Editing a nanobody against a threonyl-tRNA synthetase editing domain

The target is a threonyl-tRNA synthetase editing domain-containing protein, and the sequence used here may be just one domain of it. The site lies mostly on beta strands, with a short stretch of loop.

Target sequence: MKLLMFDTNEFWYKPFQKTLETAQTAVDEAAFADSLVIFVNVEEEDELQKDKSIRKAAENILWLAKKTGRTKVVLHSFAHLSESKSGIGFAEAALQGIRDRLAAKGLTVAITPFGYFLEFKIHVKGESLAKVWKSV

Starting nanobody sequence: QVQLQESGGGLVQPGGSLRLSCAASGSVSYIFLMGWYRQDPGKGRELVALIRSFGSIEYAGSVKGRFTISRDNAKNTVYLEMSSLKPEDTAVYYCNAKGVSKTGEELEFWGQGTQVTVSS

Here is the predicted structure of the unmutated complex.
């Protein structure tokens, strides 16, 4: 699992186009201030590692949240961080598992809508810890 | 809290023009979206125009080319320039804003509405 982690002043997204028939129908644009935004590439090998990869991902995100003082996290499935990607169903479940672990630690966590192409805008901070890459 | 104050509605003849204004006042960390909806008697509210803090704009098809939305970020004010007005533009026009509180909570606000009547 690959994580590209951003400490942001703001993040905005809008659903552009539905790509899955099973996607939720009541999806609207949203914005987030002062949040970590995590681009998550769930990889083929993560289907074998399951809870181990999910737990390690949550631990890395929690570490960055503590270092930056952020209490809000946005998870975004983004299958372009490596040459490997899992099936869509597993990727969705993995992000939900990460969310549940982080929420149990007192963080507020959102996940961007699955089954849509999204338009987005992101304002990443200038600090070195505002852009963190992790492989788990 | 944010309060929305609309102004500029009234009675106008077909082909006429009006300018609606909506000023946001109060405390909110960030207003990312402002716009106008309208409501015909016996119908639900429908989108007229939206503008985002970064300048992206959307119009309803029925008003494209006749209506122009703009925003003054310094005043937290949105404007709707309406031209070539038709009887079918008669409605109550509502200002809408979406923002984020200092604690990160998503908030939505509505104005009280301003009447626009297009009649001979």

All structures and binding effects described here are computed predictions rather than measurements. Residues are numbered sequentially along each chain, not by an antibody scheme. The binder is a 120-residue nanobody with three binding loops, CDR1 to CDR3, and at the outset the calculation cannot place it reliably on the target.

1. Q: What happens when the binder takes the edit Phe54 to Glu, in CDR2? A: The variant is disfavored by the calculation. An aromatic ring gives way to a negative charge, but neither version has a dependable placement, so no contacts explain the difference. The starting design stays.

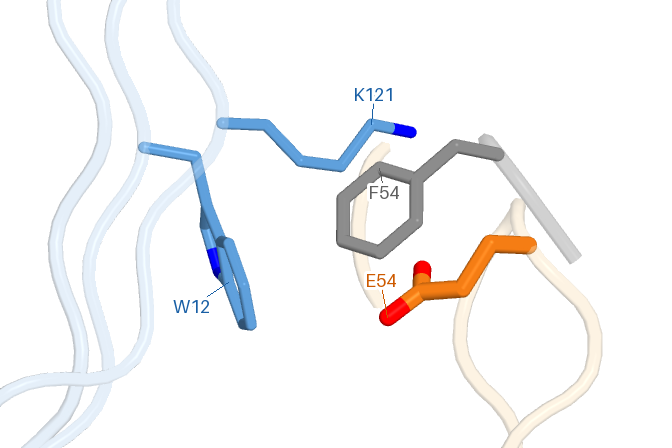
Binder Phe54 to Glu, with the old side chain gray, the new one orange, and target Trp12 and Lys121 blue. Here and below, any dashes link polar atoms that lie close in one sampled model; some don't hold up in repeat predictions, and the text doesn't count them.

2. Q: What about Ser29 to Asp, in CDR1? A: The modelled interface improves greatly. The previously unsettled binder now adopts a defined position, with Asp29 forming a salt bridge to target Lys72. This charge pair, which neutral serine cannot supply, plausibly anchors the loop. The edit is kept.

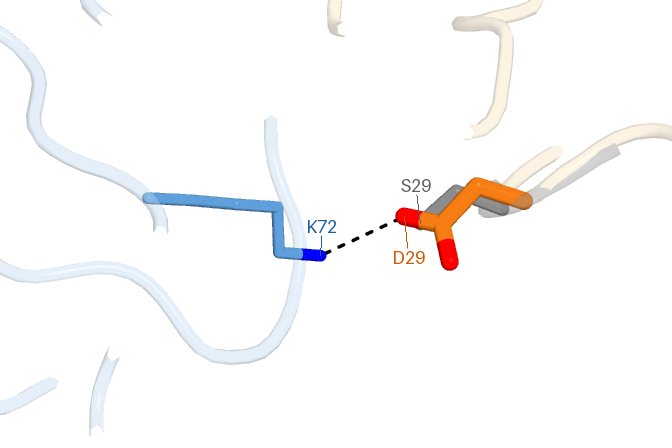
Binder Ser29 to Asp beside target Lys72, with the old binder laid onto the new pose.

3. Q: How does Leu33 to Gln, also in CDR1, compare with the best design so far? A: It is predicted to destabilize the complex severely. Leu33 rests against target Glu29, whereas with Gln the binder's placement becomes uncertain. A polar amide might seem a good neighbor for glutamate, but leucine's nonpolar bulk may be needed to support the loop. Leu33 stays.

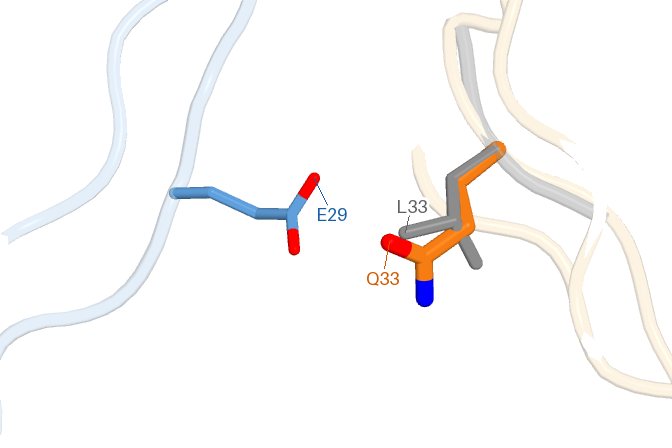
Binder Leu33 to Gln beside target Glu29, with the variant laid onto the earlier design's pose.

4. Q: What follows from Phe54 to Tyr, in CDR2? A: The calculation strongly disfavors it. Phe54 lies against target Trp12 and Lys121, and adding one hydroxyl leaves the binder without a reliable position. The longer, rigid side chain may fit poorly beside these residues. The edit is dropped.

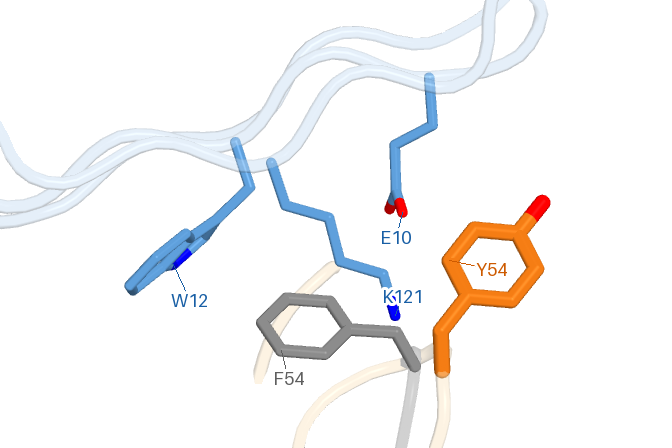
Binder Phe54 to Tyr, with target Glu10, Trp12 and Lys121.

5. Q: And Arg52 to Ile, in the same loop? A: This is predicted to diminish binding sharply. Arg52 leans on target Trp12 and forms a salt bridge with target Glu29, although it also sits near the like charge of target Lys14. With Ile, no convincing docking emerges, which suggests that arginine's reach and charge pairing outweigh that repulsion. Arg52 is retained.

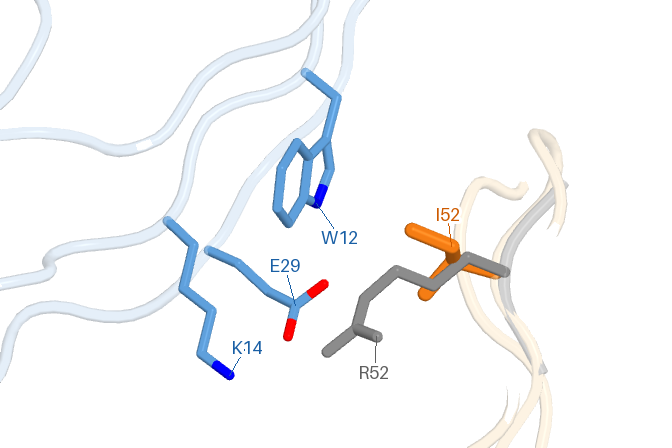
Binder Arg52 to Ile, with target Trp12, Lys14 and Glu29 and the variant laid onto the earlier design's pose.

6. Q: What does Tyr30 to His do in CDR1? A: It is predicted to stabilize the complex. Both side chains hydrogen-bond to target Glu10 and lie along target Ala31, Phe32 and Ala33, but His gives up tyrosine's additional packing against Glu10. The smaller ring may fit this strand surface more comfortably, though the contacts alone do not explain the gain. His30 is carried forward.

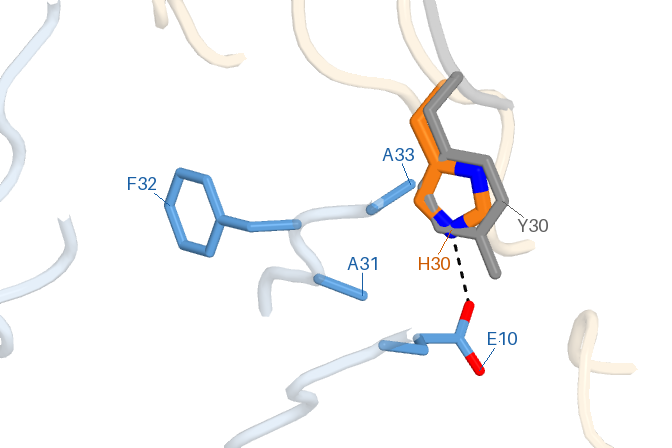
Binder Tyr30 to His, with target Glu10, Ala31, Phe32 and Ala33.

7. Q: How does Lys102 to Tyr fare in CDR3? A: The modelled interface deteriorates badly. Lys102 only grazes target Thr108, while Tyr brushes both Thr108 and target Lys72. Meanwhile, the salt bridge from binder Asp29 to Lys72 disappears, so the ring probably disturbs a valuable charge pair while offering little in return. Lys102 stays.

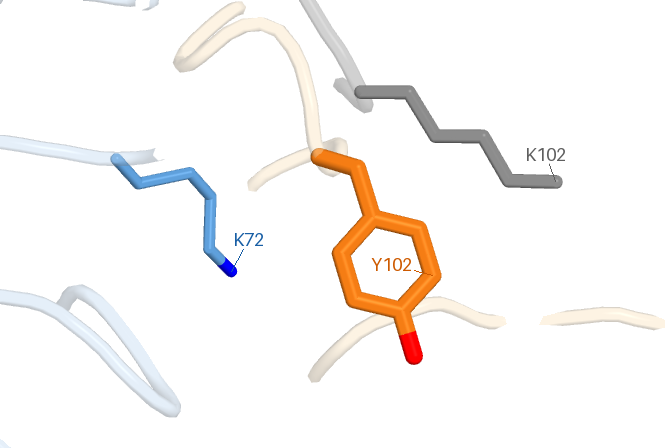
Binder Lys102 to Tyr, with target Lys72.

8. Q: What comes of editing the binder's Phe32 to Ile, in CDR1? A: Predicted binding diminishes greatly. The ring covers target Glu29, Ala30 and Ala31, and the Ile variant cannot be positioned with confidence. Small alanines likely offer a shallow surface that suits a flat ring better than a branched chain. The binder keeps Phe32.

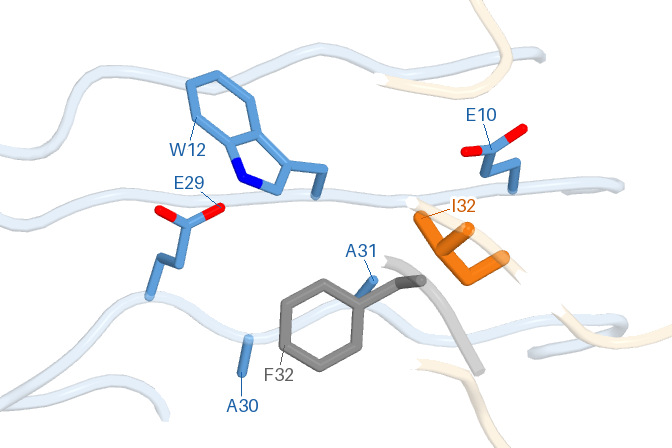
Binder Phe32 to Ile, with target Glu10, Trp12, Glu29, Ala30 and Ala31.

9. Q: What is the effect of Glu58 to Met, in CDR2? A: The variant is heavily disfavored by the calculation. Glu58 makes only marginal contact with target Lys14, yet with Met the binding geometry becomes uncertain. So slight a contact does not explain the result, although the negative charge might help offset target Lys14 and binder Arg52. Glu58 remains.

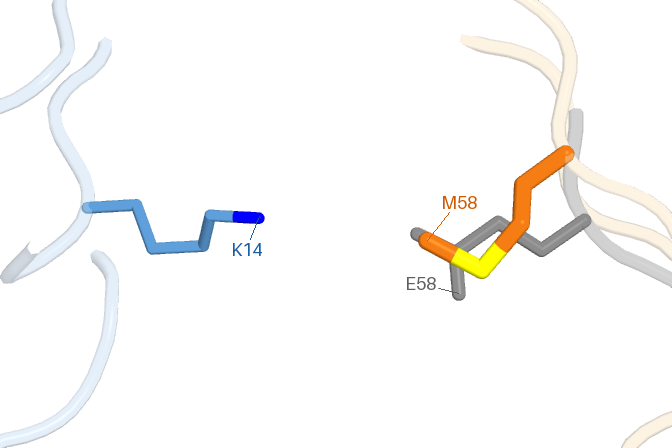
Binder Glu58 to Met, with target Lys14.

10. Q: Where does Val100 to Ile, in CDR3, lead? A: The edit is predicted to boost binding. Both residues press against target Phe32, so the partner is unchanged. Isoleucine's extra carbon may fill the space beside that aromatic ring more fully. Ile100 joins the best design so far.

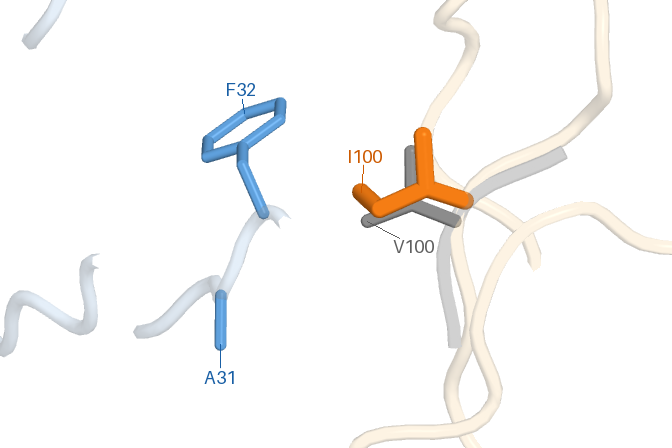
Binder Val100 to Ile, with target Ala31 and Phe32.

11. Q: With Ile100 in place, what does His30 to Tyr do in CDR1? A: The modelled interface deteriorates. Tyr keeps the hydrogen bond to target Glu10 and the contacts with target Ala31, Phe32 and Ala33, and again rests against Glu10. The preference for His thus holds in both backgrounds, showing that added contact need not mean a better fit. His30 stays.

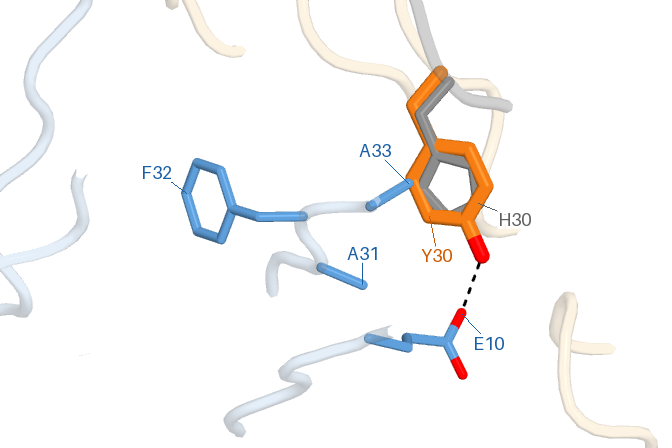
Binder His30 to Tyr, with target Glu10, Ala31, Phe32 and Ala33.

12. Q: What about Thr103 to Gln, in CDR3? A: Predicted binding is essentially unchanged. Either polar side chain just skims target Thr108, suggesting a peripheral position where extra length finds no new partner. The best design so far keeps Thr103.

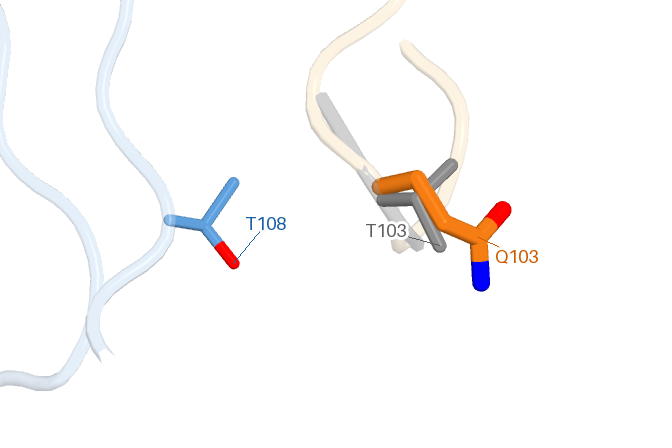
Binder Thr103 to Gln, with target Thr108.

13. Q: One place along in CDR3, how does Gly104 to Leu fare? A: The calculation favors it. Glycine scarcely reaches target Thr108, whereas Leu nestles among target Phe32, Lys72, Thr108, Val109 and Ala110. The gain probably comes from covering a largely nonpolar patch, to which the carbon portions of lysine and threonine can contribute. Leu104 is adopted.

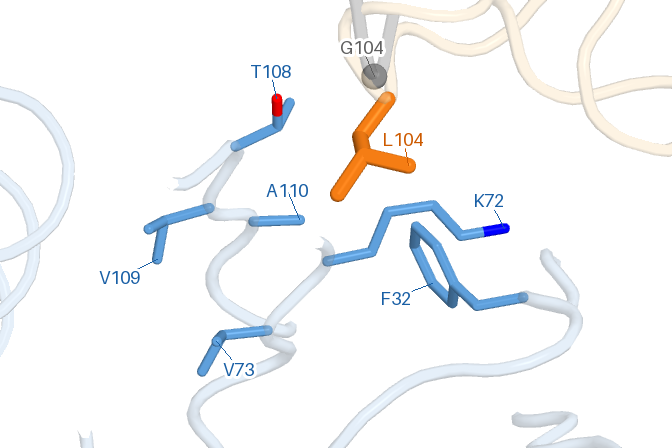
Binder Gly104 to Leu, with target Phe32, Lys72, Val73, Thr108, Val109 and Ala110.

14. Q: What results from Phe54 to Gln, in CDR2? A: The modelled interface holds about level. Gln preserves the packing against target Trp12 and Lys121 and adds backbone hydrogen bonds with target Glu10 and Lys121, while binder Arg52 gains packing against target Glu29. These additions may compensate for the lost ring, so aromatic character appears dispensable here. With no clear gain, Phe54 stays.

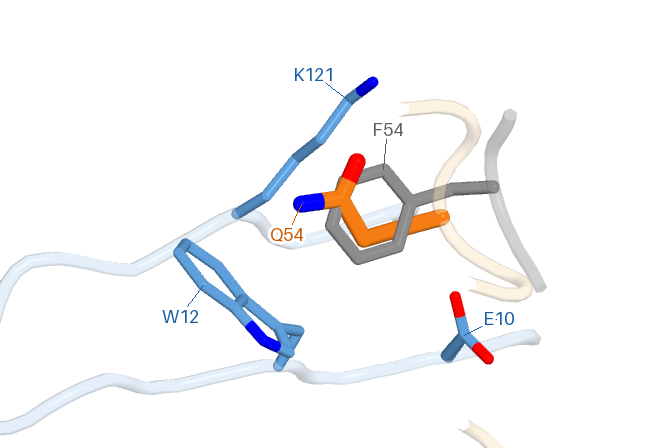
Binder Phe54 to Gln, with target Glu10, Trp12 and Lys121.

15. Q: How does Leu104 to Ile, in CDR3, compare? A: It is predicted to destabilize the complex. Ile still meets target Phe32, Thr108 and Ala110, but loses leucine's contacts with target Lys72 and Val109. Binder Glu106 also loses its hydrogen bond to target Tyr13 and its contact with target Ala30. Branching nearer the backbone may cover the patch less well and shift the loop. Leu104 is retained.

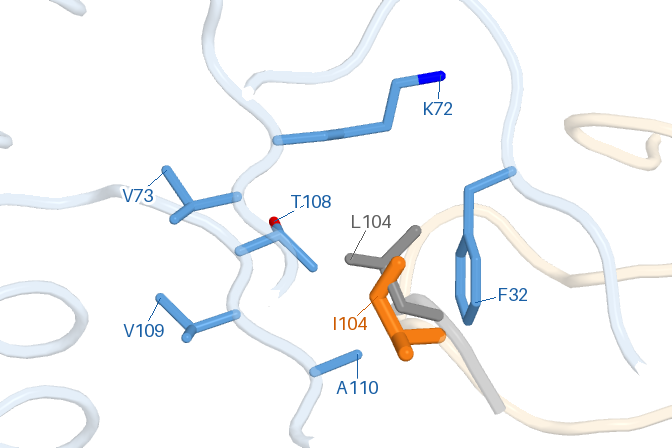
Binder Leu104 to Ile, with target Phe32, Lys72, Val73, Thr108, Val109 and Ala110.

The best design overall combines Ser29 to Asp, Tyr30 to His, Val100 to Ile and Gly104 to Leu. The calculation favors it far above the start and places it on the target with confidence.

Final sequence: QVQLQESGGGLVQPGGSLRLSCAASGSVDHIFLMGWYRQDPGKGRELVALIRSFGSIEYAGSVKGRFTISRDNAKNTVYLEMSSLKPEDTAVYYCNAKGISKTLEELEFWGQGTQVTVSS

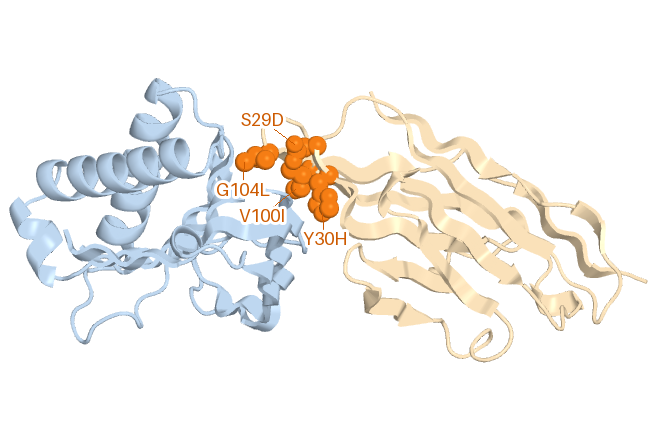
The whole final complex, with the target pale blue, the binder pale orange and the side chains that differ from the start as orange spheres.

What does this target want from a binder? The predictions favor close-fitting side chains along its strands, supported by charge pairs. In CDR1, that means acidic Asp29 opposite target Lys72, compact His30 hydrogen-bonding to target Glu10, a flat ring at position 32 over target Glu29 to Ala31, and nonpolar Leu33.

In CDR2, they favor basic Arg52 for target Glu29, acidic Glu58, and either Phe or Gln at position 54 against target Trp12 and Lys121. In CDR3, they favor hydrophobic Ile100 and Leu104 around target Phe32. The final model also pairs binder Ser53 with target Glu10, binder Lys98 with target Asp28 and binder Glu106 with target Tyr13, though no edit tests these directly.

The predictions argue against removing the binder's charges at 52 and 58, and against Tyr at 30, 54 or 102, Ile at 32 or 104, and Gln at 33. Glu at 54 is also disfavored, though tried only before the binder has a settled position. Even chemically similar residues are often not interchangeable in these models, so each edit is best judged by its shape and by its effect on contacts elsewhere.